Substitutions in an antibody Fv against an Xre/MbcA/ParS antitoxin

The target was an antitoxin Xre/MbcA/ParS toxin-binding domain-containing protein from Micrococcaceae: MEDPEPVMRQLVRIFIDDDTYCPGFQFLAGGQLEPTVVDLFHQAMELKIPHNYFTVWMITPSRELGGARPVDVLTESRAPLRRALEALGRAVGAN

The starting Fv, with VH and VL each numbered sequentially: VH: QVQLVQSGAEVKKPGSSVKVSCKASGGSIRLSIISWVRQAPGQGLEWMGGIIVFLDSANYAQKFQGRVTITADESTSTAYMELSSLRSEDTAVYYCARILLPDDFTFPFDIWGQGTMVTVSS VL: DIQMTQSPSTLSASVGDRVTITCRASQSGSTSRAWYQQKPGKAPKLLIYKAKTLQSGVPSRFSGSGSGTEFTLTISSLQPDDFATYYCQQSTLTYSTFGGGTKVEIK

All structures and binding effects described here were predicted by computation, not measured.

The first mutant, VH Asp56Glu with VL Lys50Gln, was predicted to be a worse binder than the starting design, which remained the baseline. VH Asp56 had formed a salt bridge with target Arg63, and VL Lys50 had rested against target Asp17. Glutamate lengthens the acidic side chain, while glutamine removes a positive charge beside an acidic loop. The mutant could not be placed reliably, and neither substitution could be blamed alone.

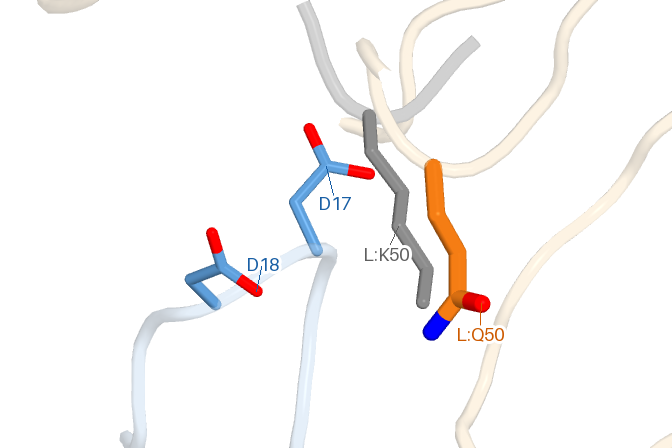
VL Lys50Gln near target Asp17 and Asp18, with the old side chain gray, the new one orange and target residues blue. Only one of the repeated predictions is pictured each time, with dashes for its possible hydrogen bonds; the text goes by what most predictions agree on, which may be fewer bonds.

VL Ser32Asn/Arg33Lys lowered predicted affinity and was dropped. Both original residues had hydrogen-bonded to target Asp17, Arg33 through a backbone bond. The replacements kept polarity and charge but changed shape, which may have mattered, although the mutant's pose was too uncertain to tell.

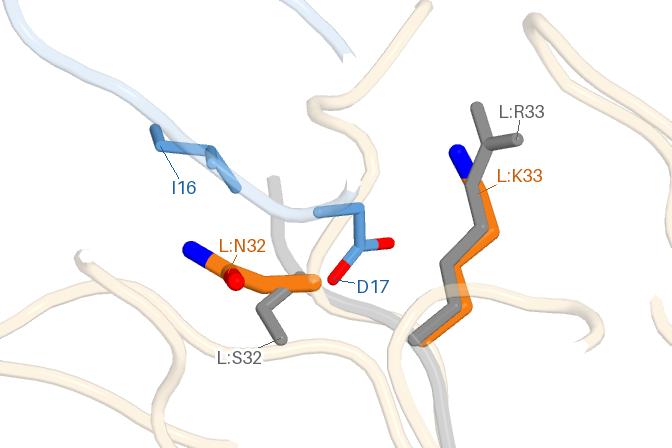
VL Ser32Asn/Arg33Lys, laid onto the earlier design's pose, with target Ile16 and Asp17.

With VL Ser30Trp, predicted binding came out stronger than for the baseline. Serine had touched only target Tyr21. Tryptophan packed against target Ile14, Ile16 and Tyr21 and added a backbone hydrogen bond to Tyr21. Its broad ring probably covered a hydrophobic patch that serine was too small to use. This mutant became the baseline.

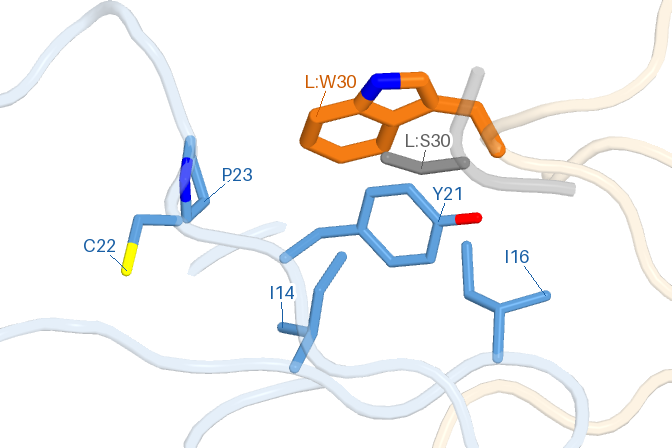
VL Ser30Trp with target Ile14, Ile16, Tyr21, Cys22 and Pro23.

Relative to that baseline, VH Asp104Gly with VL Trp30Ile was expected to bind about the same. Isoleucine still met target Ile16 and Tyr21 but lost Ile14 and the hydrogen bond. Glycine gave up the backbone hydrogen bond from VH Asp104 to target Asn52 and only grazed target Phe15. New packing elsewhere, including VH Phe107 on target Ile16, may have offset these losses. Neither substitution was kept.

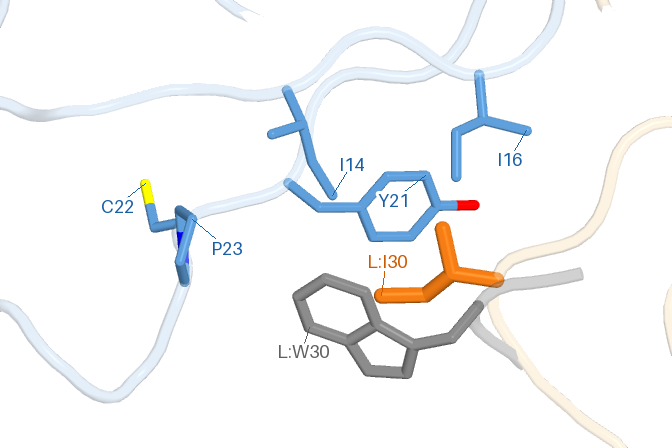
VL Trp30Ile with target Ile14, Ile16, Tyr21, Cys22 and Pro23.

In silico, VL Thr31Ser left affinity essentially unchanged and was not adopted. Both side chains merely brushed target Ile16 and Asp17, so the missing methyl group probably contributed little.

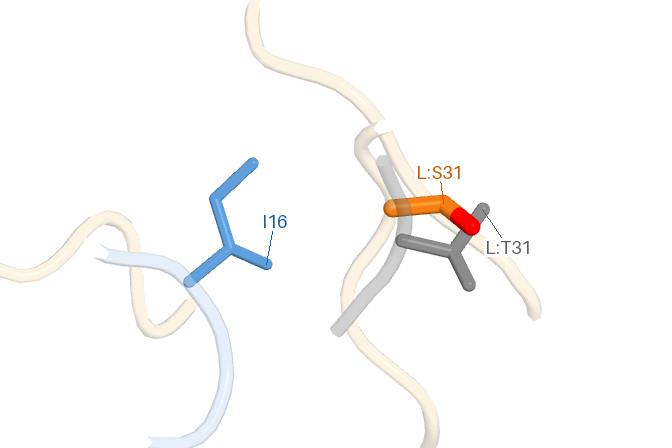
VL Thr31Ser beside target Ile16.

VH Phe54Leu/Leu55His was predicted to be a far worse binder and was discarded. In the baseline, VH Phe54 lay against target Leu88, and VH Leu55 against target Val56, Trp57 and Thr60. A smaller side chain at one position and a more polar one at the other plausibly suited this largely hydrophobic surface poorly, but no dependable pose was obtained.

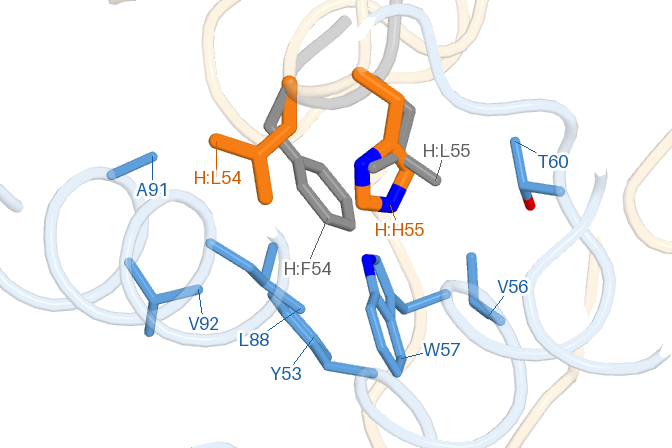
VH Phe54Leu/Leu55His with target Tyr53, Val56, Trp57, Thr60 and Leu88.

VH Asp103Glu/Asp104Pro raised predicted affinity and became the baseline. VH Asp103 had scarcely reached target Pro50 and Asn52. The longer glutamate packed on both and on target Phe15, and hydrogen-bonded to the Asn52 backbone. Proline gave up the bond from VH Asp104 to Asn52 but packed on Phe15, while VH Phe54, Phe105 and Phe107 gained hydrophobic contacts. Extra reach and a stiffer CDR-H3 may both have helped, though their effects were not separated.

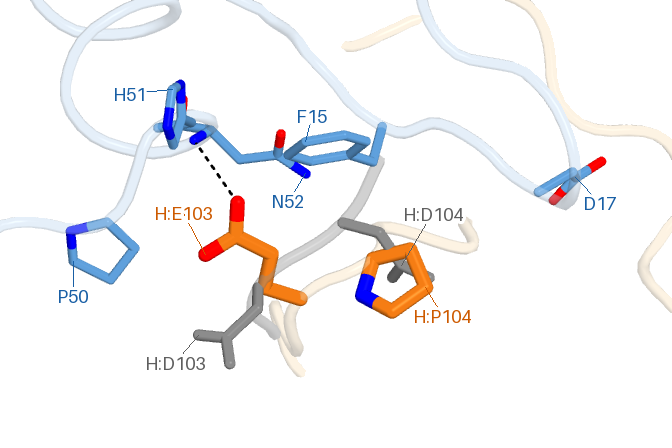
VH Asp103Glu/Asp104Pro with target Phe15, Pro50, His51 and Asn52.

With VH Leu101Trp, modelled binding came out weaker, so leucine stayed. Tryptophan preserved the backbone hydrogen bond and packing with target Tyr53 and also reached target Val56. However, VH Glu103 lost its packing on target Phe15 and Asn52, and VH Phe105 left Tyr53. The bulky ring apparently gained its own contact at its neighbors' expense.

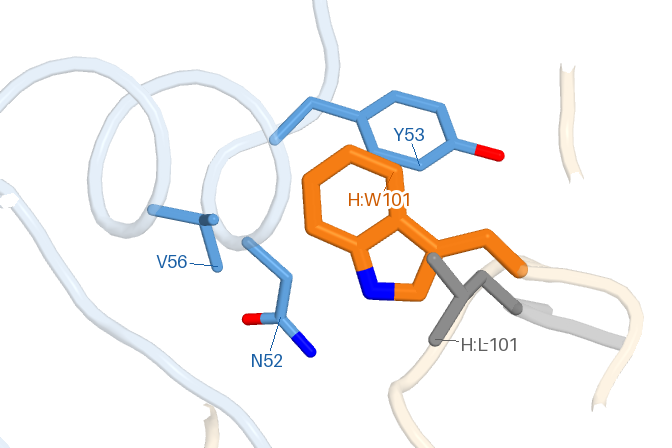
VH Leu101Trp with target Asn52, Tyr53 and Val56.

Relative to the baseline, VH Pro102Asp was expected to bind similarly and was not carried forward. Either residue only skimmed target Asn52 and Tyr53, which may explain why such different chemistry was tolerated.

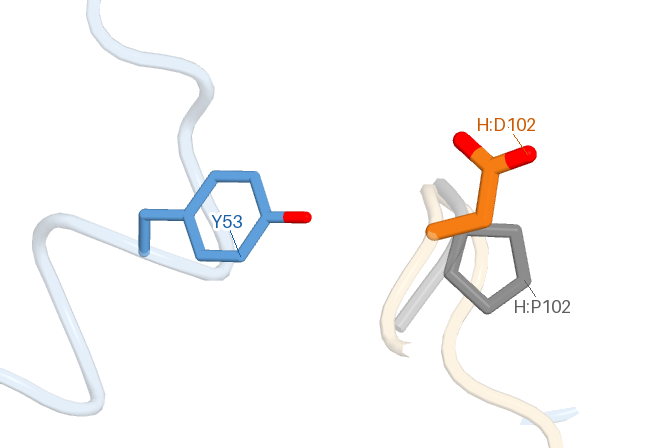
VH Pro102Asp beside target Tyr53.

In silico, VL Thr92Gly raised affinity greatly and became the baseline. Neither threonine nor glycine made a lasting contact with the target. Elsewhere, VL Trp30 reached target Ile59, VH Phe105 traded target Tyr53 for Ile14, and VL Arg33 lost its backbone bond to target Asp17. Removing a side chain in CDR-L3 may have let nearby loops settle differently, but the contacts did not clearly account for so large a gain.

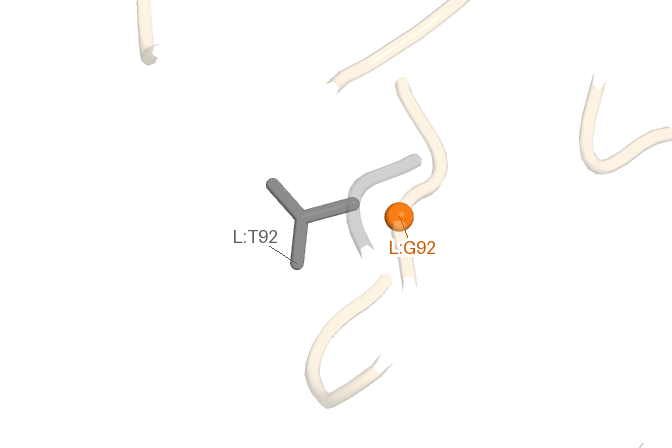
VL Thr92Gly, with no target residue close enough to be drawn.

VH Phe54Trp with VL Lys50Glu was predicted to be a much poorer binder and was set aside. Tryptophan kept the contact with target Tyr53 but lost Leu88, and neighboring VH Leu55 came away from target Val56 and Trp57. Glutamate still lay against target Asp17 but forfeited the lysine's salt bridge to target Asp18. An oversized ring and repulsion between acids were both plausible causes.

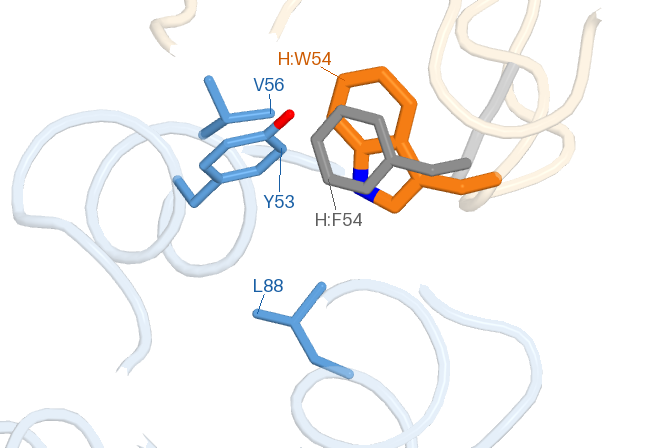
VH Phe54Trp with target Tyr53, Val56 and Leu88.

VH Leu31Asn/Leu101Ile sharply lowered predicted affinity and was also left out. VH Leu31 had packed on target Tyr53 and Asn95, whereas the polar asparagine only grazed target Ala91 and Asn95. VH Ile101 packed on Tyr53 without the leucine's backbone hydrogen bond, and VH Glu103 lost its hold on target Asn52. Reduced hydrophobic cover or branching close to the CDR-H3 backbone could have been responsible.

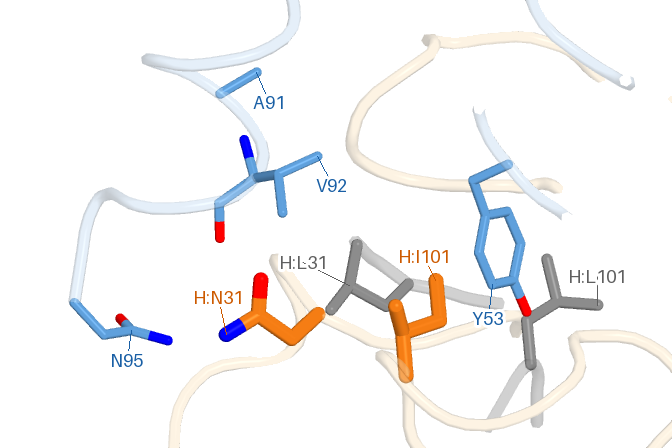
VH Leu31Asn/Leu101Ile with target Tyr53, Ala91, Val92 and Asn95.

With VH Phe105Asn, computed binding came out far weaker, and phenylalanine was retained. It had packed on target Ile14, Asn52 and Val56 while its backbone hydrogen-bonded to the backbone of target Phe15 and Asp17. Asparagine kept only faint contact with Phe15 and Asn52. VH Glu103 also released Asn52, and VL Trp30 left target Ile16, suggesting that the aromatic ring anchored the surrounding interface.

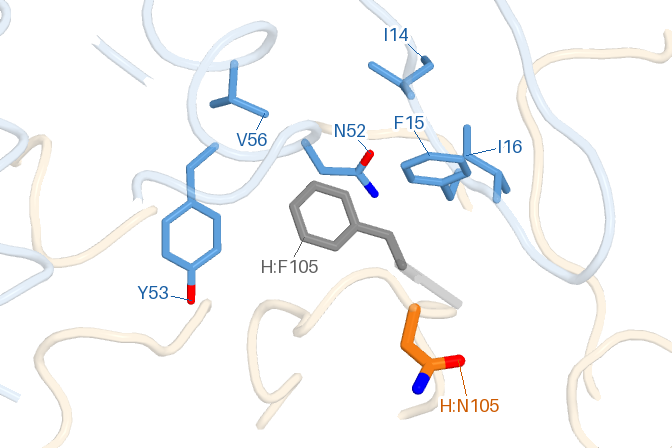
VH Phe105Asn with target Ile14, Phe15, Ile16, Asn52, Tyr53 and Val56.

Relative to the baseline, VH Ser28Thr was expected to bind about equally and was not kept. Serine had only a glancing contact with target Asn95, and threonine had no persistent one, consistent with a peripheral position.

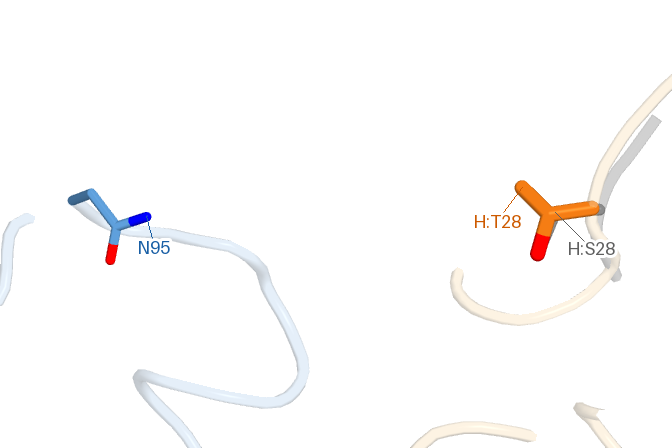
VH Ser28Thr near target Asn95.

In silico, VH Pro104Leu lowered affinity greatly, so proline stayed. Leucine hardly met target Phe15, on which proline had packed. VH Glu103 lost its packing and hydrogen bond with target Asn52, and VH Phe105 left target Ile14. Since glycine had been tolerated here in an earlier combination, rigidity alone seemed an incomplete explanation. Leucine may have been too bulky or favored a different loop shape.

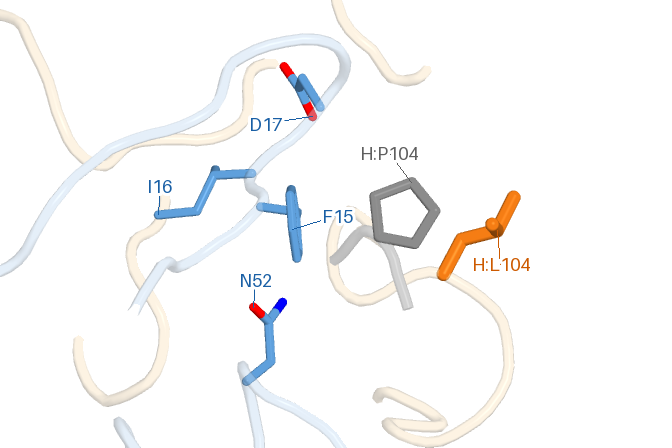
VH Pro104Leu with target Phe15, Ile16, Asp17 and Asn52.

The best design overall carried VH Asp103Glu/Asp104Pro and VL Ser30Trp/Thr92Gly. It had a confidently modelled interface and was predicted to bind far better than the starting Fv.

Its sequence was: VH: QVQLVQSGAEVKKPGSSVKVSCKASGGSIRLSIISWVRQAPGQGLEWMGGIIVFLDSANYAQKFQGRVTITADESTSTAYMELSSLRSEDTAVYYCARILLPEPFTFPFDIWGQGTMVTVSS VL: DIQMTQSPSTLSASVGDRVTITCRASQSGWTSRAWYQQKPGKAPKLLIYKAKTLQSGVPSRFSGSGSGTEFTLTISSLQPDDFATYYCQQSGLTYSTFGGGTKVEIK

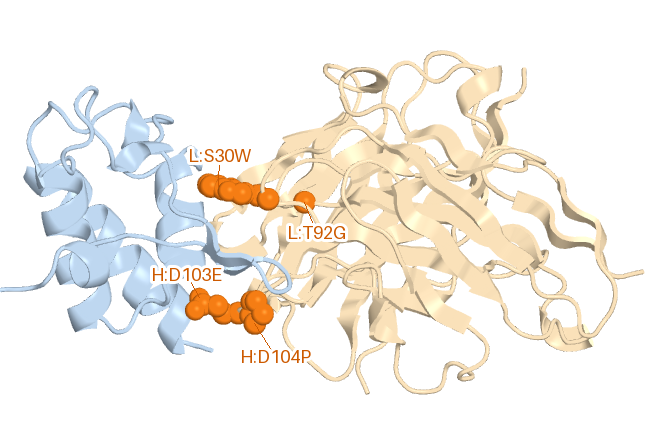
The final complex, with the target pale blue, the binder pale orange and side chains that differ from the start as orange spheres.

Against this target, the predictions favored hydrophobic side chains that fitted without displacing their neighbors. The aromatic VH Phe105 sat among target Ile14, Asn52 and Val56, with its backbone paired to the target's. A large nonpolar residue at VL 30, tryptophan in the best design, covered the patch around target Ile14, Ile16 and Tyr21. VH Leu31, Phe54, Leu55 and Leu101 met the helical surface around target Tyr53, Val56, Trp57 and Leu88, though the first three were changed only alongside other residues.

The favored loops had glutamate at VH 103 reaching target Asn52, proline at VH 104 against target Phe15, and glycine at VL 92, away from the target. Around these, VH Asp56 paired with target Arg63, while VL Ser32 and Lys50 complemented target Asp17 and Asp18. The predictions argued against extra bulk at VH 101 or 104 and a small polar residue at VH 105. Less directly, they disfavored polar replacements on the helical surface and loss of the positive charge at VL 50. Changes tried at VH 28, VH 102 and VL 31 made little predicted difference.